# Single and paired edits to a minibinder for a DUF4279 protein

The target is a DUF4279 domain-containing protein from Actinomycetes.

Target sequence: MHVNQYAYFALFSRSTSAAEMAAVLGLEPDEITVRGSRRTAPNAIPADHCWKIVCREPGLRVDEQVARIIERLAPHTAAIAALARSLDTENGRSGAVLEVVRCFNDRGAEQHDPSDATTEAPNLFGWHLSREVLDFLQATGAALDVDEYDMTPDHAED

Starting binder sequence: MKYELVLFFNGLGLKLTFWEDGPELSAKFRKKPKRSRIRIELGPDELTITSYDSSKKKKGEKKITIPLAAAAAAARRR

The two are predicted to dock like this:
Amino acid sequence: MHVNQYAYFALFSRSTSAAEMAAVLGLEPDEITVRGSRRTAPNAIPADHCWKIVCREPGLRVDEQVARIIERLAPHTAAIAALARSLDTENGRSGAVLEVVRCFNDRGAEQHDPSDATTEAPNLFGWHLSREVLDFLQATGAALDVDEYDMTPDHAED
Amino acid sequence: MKYELVLFFNGLGLKLTFWEDGPELSAKFRKKPKRSRIRIELGPDELTITSYDSSKKKKGEKKITIPLAAAAAAARRR
């Protein structure tokens, strides 16, 4: 079993650009999107500007990726909270999101036992977030999104 | 003291542990999920969990709201 995963913290807005968000926070993003950069009509695509801090390092657990992201964000928590409350987003959803993306792929399993690289953890597909992470979400008003899906080729049996 | 709640969404077992001073969160699967997407929002008074289901007619959204004061009270009784 192999899990490809990454995490990011993102701020979204229809009207505030990533450059403006960076200026307000005093923190440069790792990745951005620009509303309407691909298409402006009939609806803007992407729908929002986005400012992101990202961890894509392989081999990390979810909590490790999130800790690296929060470590960069923690000095700016109050500014992030204030900015997030002001952001204009579609449908009134939170302008701040901590995102975890997990992609399962069994290609490696056919050459090894499913848990060959780990200490027989009973929950290879699980994840855990500490109270510290939940405190950060509450302080900033950010939502947590966890999106998990299986990318194993269907006839590869893994 | 603590109070534990386990919720099931399309094969996901989401364990919420409420301590007297706040919650913590873990997820557990019995097997690899085909697709799982959840959103968790933790406000000052409540924790809201939204799960996406790919059922065709319903936008695929289910929502559960847990009042934090009630959860903390349950933790104190333990």

Nothing here rests on measurement; every structure and outcome is computed.

Step 1. Editing binder Pro33 to Ile and Leu42 to Asn brings a large predicted loss in complex formation. In the starting design, loop residue Pro33 rests against target Phe104, and Leu42, on the fourth strand, meets target helix residues Leu134 and Gln138. The variant cannot be placed reliably on the target. A looser loop or a polar amide beside the helix could be responsible, and the starting sequence remains the working design.

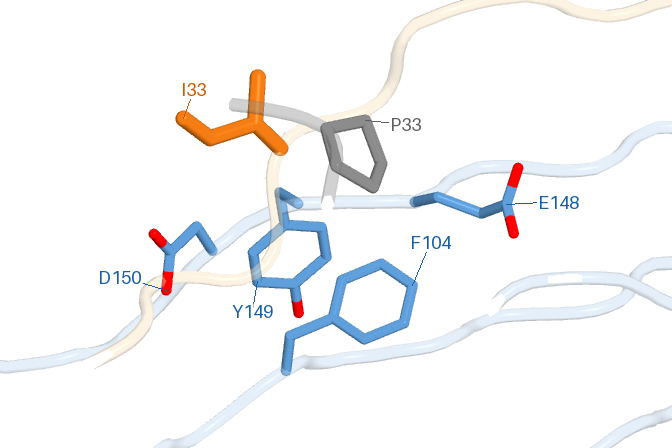
Pro33 to Ile, overlaid on the earlier pose near target Phe104 and Glu148, with the old side chain gray, the new one orange and target residues blue. These views use one predicted model apiece and draw its polar contacts as dashes; the discussion ignores those that don't recur across predictions.

Step 2. Computationally, the binder carrying Ile38 to Thr binds comparably to the working design. This fourth-strand position keeps its backbone hydrogen bond to target Val146 but stops packing against target Trp127 and Val146. Backbone pairing seems to matter more here than the hydrophobic side chain. The edit is not kept.

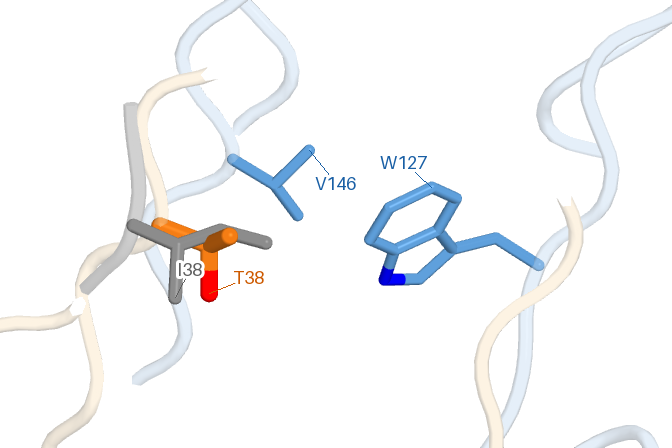
Ile38 to Thr beside target Trp127 and Val146.

Step 3. If Ala27 to Leu and Ile40 to Val are made, the binder is expected to bind worse. Both positions retain their backbone bonds and packing, with target Trp127 and Leu144 respectively. However, binder Leu14 and Leu25 lose target Trp127, and binder Pro23 loses target Leu134. The altered side-chain sizes may unsettle neighboring packing, and both edits are dropped.

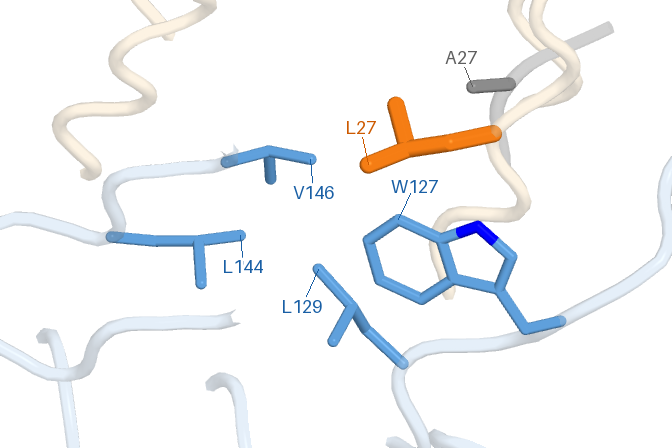
Ala27 to Leu among target Trp127, Leu129, Leu144 and Val146.

Step 4. In the Ala27 to Pro variant, the binder's predicted hold on the target is far weaker. Ala27, on the third strand, pairs its backbone with that of target Trp127, whereas the variant has no dependable pose. Proline lacks an amide hydrogen and fits poorly within a strand, so it probably breaks this pairing. Ala27 stays.

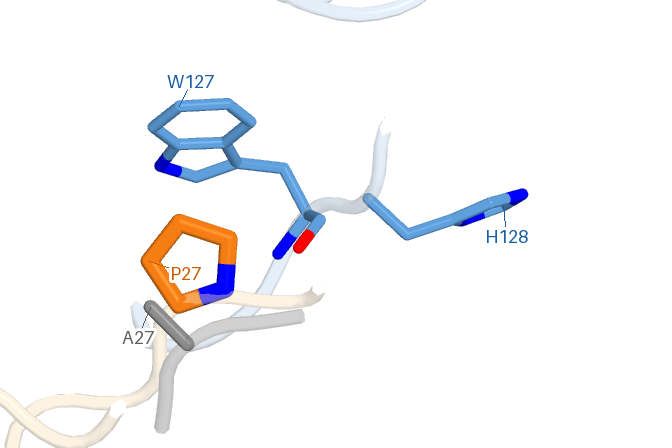
Ala27 to Pro beside target Trp127 and His128.

Step 5. With Lys31 to Met, the modelled binder appears to bind less tightly. Lys31, in the loop, only grazes target Phe125, and methionine finds no lasting partner. Its neighbor Lys32 loses both packing and a salt bridge with target Asp106, suggesting an indirect effect on how the loop sits. The edit is discarded.

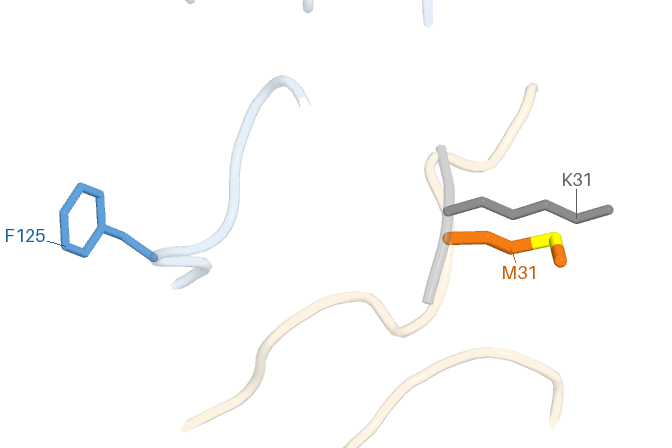
Lys31 to Met near target Phe125.

Step 6. For Ala27 to Leu with Lys32 to Ser, the predicted consequence is a loss in binding. Binder Lys32 lies against target Met1, Phe104 and Phe125, forms salt bridges with target Asp106 and Asp150, and hydrogen-bonds to target Thr152. Serine maintains none of this. Leu27 still meets target Trp127, but binder Leu14, Pro23 and Leu25 lose the same packing as in step 3, so either edit may contribute. Neither is kept.

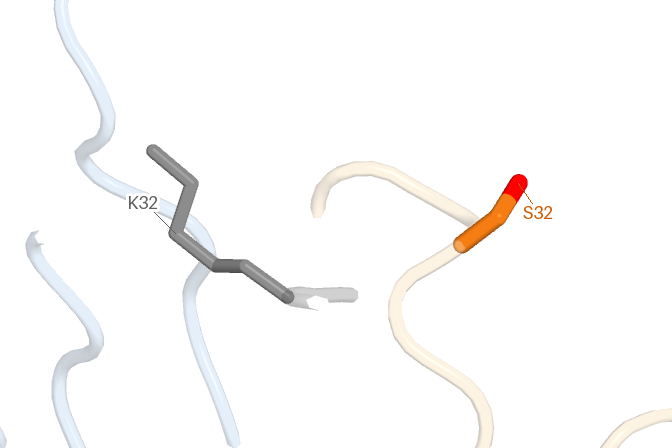
Lys32 to Ser, with the earlier binder overlaid on the new pose.

Step 7. The binder carrying Pro33 to Ser is computed to bind about as well as the working design. Serine gives up target Phe104 and only brushes target Asp150, while binder Lys32 loses some packing. A new salt bridge from binder Lys34 to target Asp154 and a hydrogen bond from binder Arg35 to target Tyr149 may compensate. Pro33 seems replaceable, though it is retained.

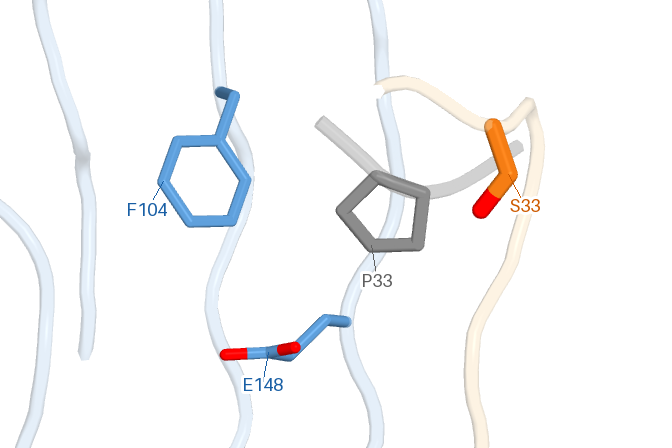
Pro33 to Ser near target Phe104 and Glu148.

Step 8. If Glu24 to Gly and Lys32 to Thr are introduced, predicted binding worsens. Position 24 makes only glancing contacts either way. Thr32 merely skims target Phe104, without lysine's salt bridges, and binder Phe29 loses target Phe125. The missing charge is a plausible cause, although glycine could also loosen the third strand. The working design is unchanged.

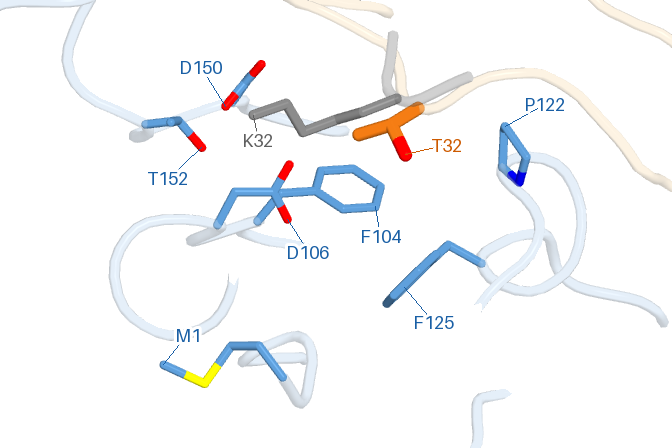
Lys32 to Thr with nearby target residues, including Phe104, Asp106 and Asp150.

Step 9. In the Ile40 to Pro variant, the computed hold on the target is much weaker. Ile40 both packs against target Leu144 and hydrogen-bonds to its backbone; with proline, no trustworthy placement emerges. As in step 4, proline probably disrupts strand pairing, this time on the fourth strand. Ile40 stays.

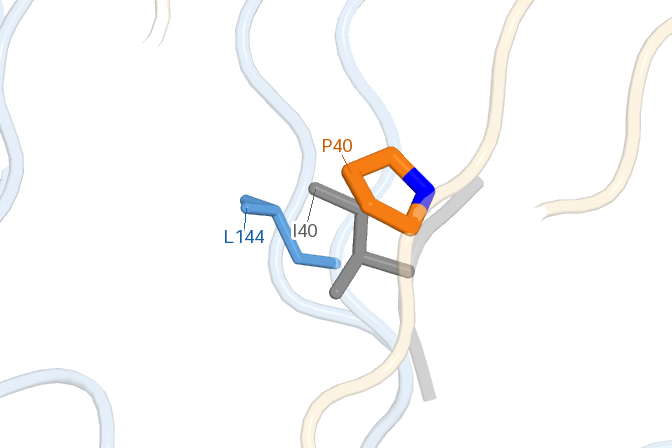
Ile40 to Pro, overlaid on the earlier pose beside target Leu144.

Step 10. With Leu42 to Gln and Tyr52 to Ser, the binder is predicted to bind less tightly. Gln42 keeps target Gln138 but loses target Leu134. Binder Gly43 also loses its backbone bond to target Gln138, and binder Ile38 leaves target Trp127. The helix may prefer a nonpolar partner, although position 52, which has no steady target contact, could act through the binder's fold. Both edits are set aside.

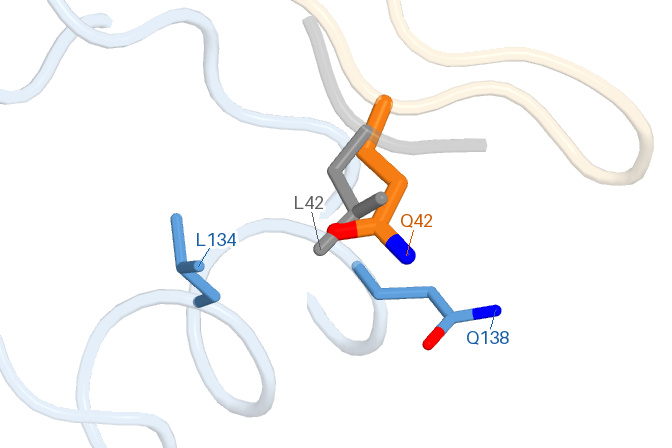
Leu42 to Gln beside target Leu134 and Gln138.

Step 11. Editing Phe29 to Val and Arg35 to Asn brings a predicted gain in complex formation. Val29, on the third strand, keeps target Phe125 and no longer presses on target Glu148. In the loop, Asn35 still meets target Tyr149 and trades a salt bridge with target Asp147 for a hydrogen bond to the backbone of target Asp150. Valine's preference for strands or the new bond may outweigh the contacts that binder Lys32 loses with target Phe104, Phe125 and Thr152. Neither edit can be credited alone, and both enter the working design.

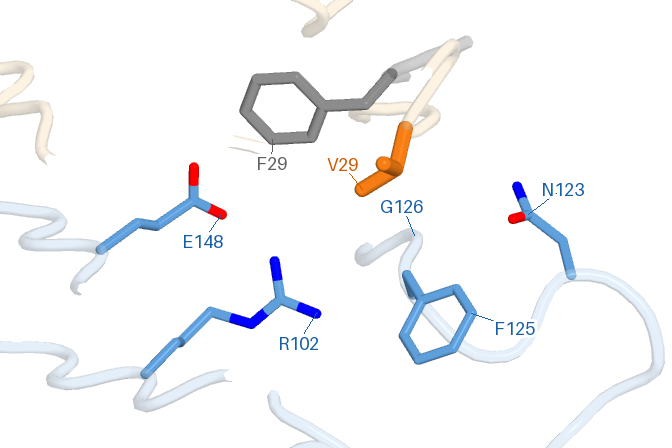
Phe29 to Val with nearby target residues, including Phe125 and Glu148.

Step 12. Computationally, the binder carrying Ser26 to Arg compares unfavorably with the updated working design. Either residue at this third-strand position lies against target His128, but binder Leu25 loses its backbone hydrogen bond to that histidine, and binder Leu14 loses target Trp127. The longer side chain may disturb the local fit. Ser26 stays.

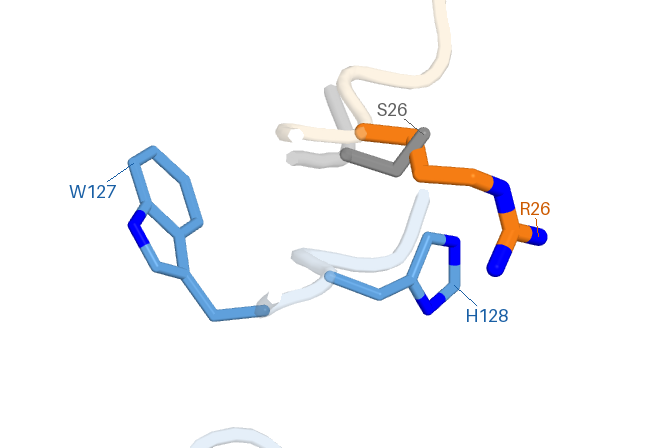
Ser26 to Arg beside target Trp127 and His128.

Step 13. If Ser26 to Met and Ser36 to Lys are made, the binder is expected to bind far worse. Met26 still touches target His128, and Lys36 preserves the fourth strand's backbone bond to target Glu148. The losses at binder Leu14 and Leu25 recur, again suggesting that bulk at position 26 is costly. The contacts do not explain why this drop is larger. Neither edit is kept.

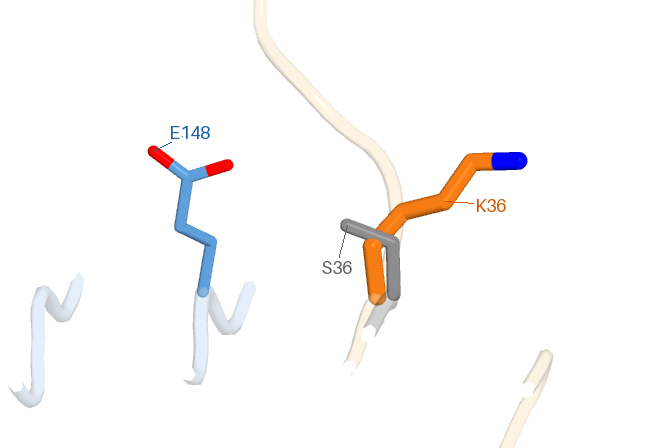
Ser36 to Lys beside target Glu148.

Step 14. In the Leu25 to Ile variant, the modelled hold on the target is stronger. This third-strand position keeps its backbone bonds to target His128 and Leu129 and its contact with target Leu134, and now also packs against Leu129. Binder Lys32 regains its hydrogen bond to target Thr152. Isoleucine branches close to the backbone, which probably suits both the strand and this hydrophobic patch. The edit joins the working design.

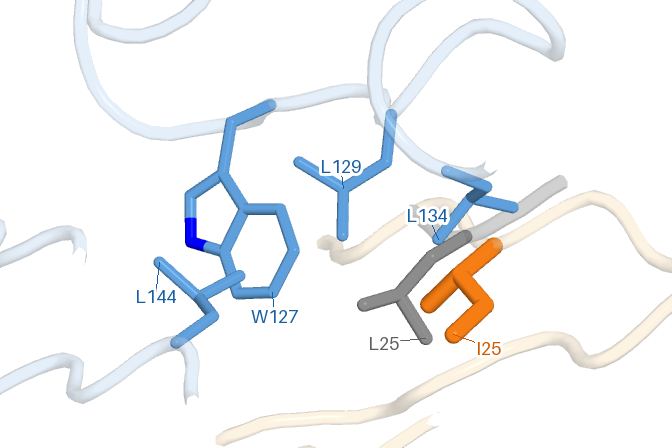
Leu25 to Ile among target Trp127, Leu129, Leu134 and Leu144.

Step 15. With Pro23 to Ser, the binder is predicted to bind far less tightly. Pro23, early in the third strand, rests on target Leu134, while serine only grazes target Arg131. Binder Ile25 loses its bond to target His128 and its packing with target Leu129, and binder Leu14 loses target Trp127. The rigid, nonpolar ring may position this end of the strand. Pro23 stays.

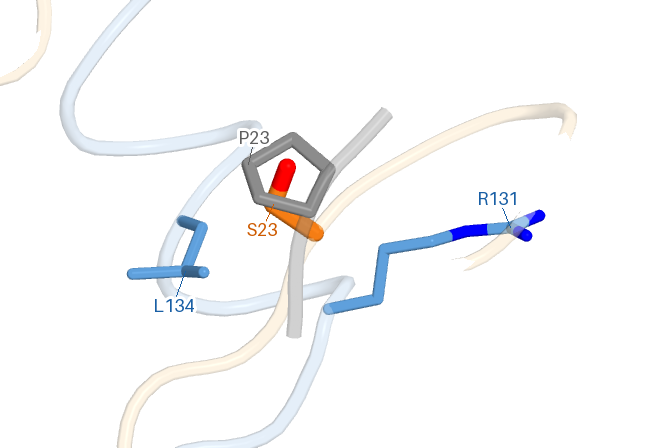
Pro23 to Ser near target Arg131 and Leu134.

Step 16. For Arg30 to Leu with Lys32 to Ser, the computed consequence is a large loss in binding. Loop residue Arg30 has no stable target partner, and leucine only brushes target Gly126. Ser32 hydrogen-bonds to target Glu148 in place of lysine's contacts with target Met1, Asp150 and Thr152. The binder shifts, and its Ala27 now pairs with target Leu129. Lys32 may help keep the strands in register, though Leu30 could share the blame. Both edits are dropped.

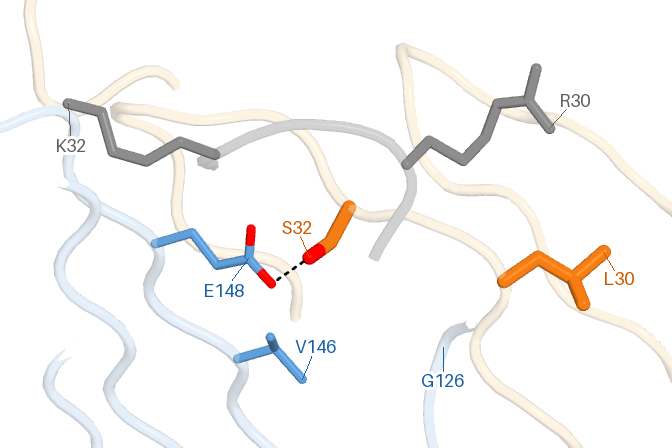
Lys32 to Ser and Arg30 to Leu near target Gly126, Val146 and Glu148, with the earlier binder overlaid on the new pose.

The best design overall carries Leu25 to Ile, Phe29 to Val and Arg35 to Asn. It is predicted to bind far better than the starting design, with a confidently modelled interface.

Final binder sequence: MKYELVLFFNGLGLKLTFWEDGPEISAKVRKKPKNSRIRIELGPDELTITSYDSSKKKKGEKKITIPLAAAAAAARRR

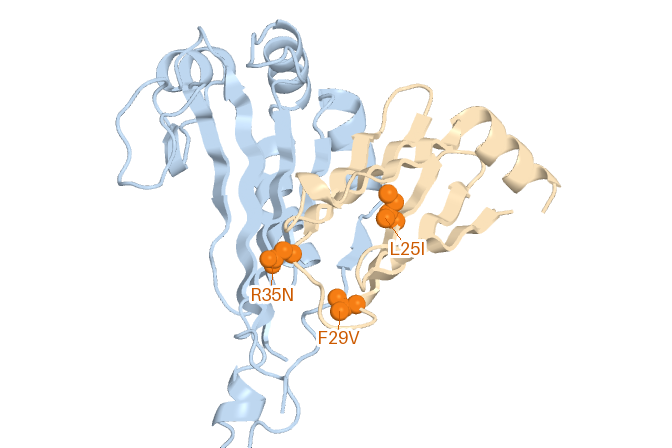
The final complex, with the target pale blue, the binder pale orange and the edited side chains Ile25, Val29 and Asn35 as orange spheres.

The predictions favor a binder that pairs with two target strands: binder positions 25 and 27 with target Leu129 and Trp127, and positions 36, 38 and 40 with target Glu148, Val146 and Leu144. They favor nonpolar side chains around target Leu134, namely proline at 23, isoleucine at 25 and probably leucine at 42. Small residues appear to suit 26 and 27, preserving the contact between binder Leu14 and target Trp127.

Toward the connecting loop, they favor Val29 together with Asn35, and a long, positive side chain at 32 that reaches target Asp150, although Lys32 is never edited alone. Threonine at 38 and serine at 33 are tolerated. The predictions argue against proline at 27 or 40, bulk at 26, serine at 23 and short, neutral replacements for Lys32.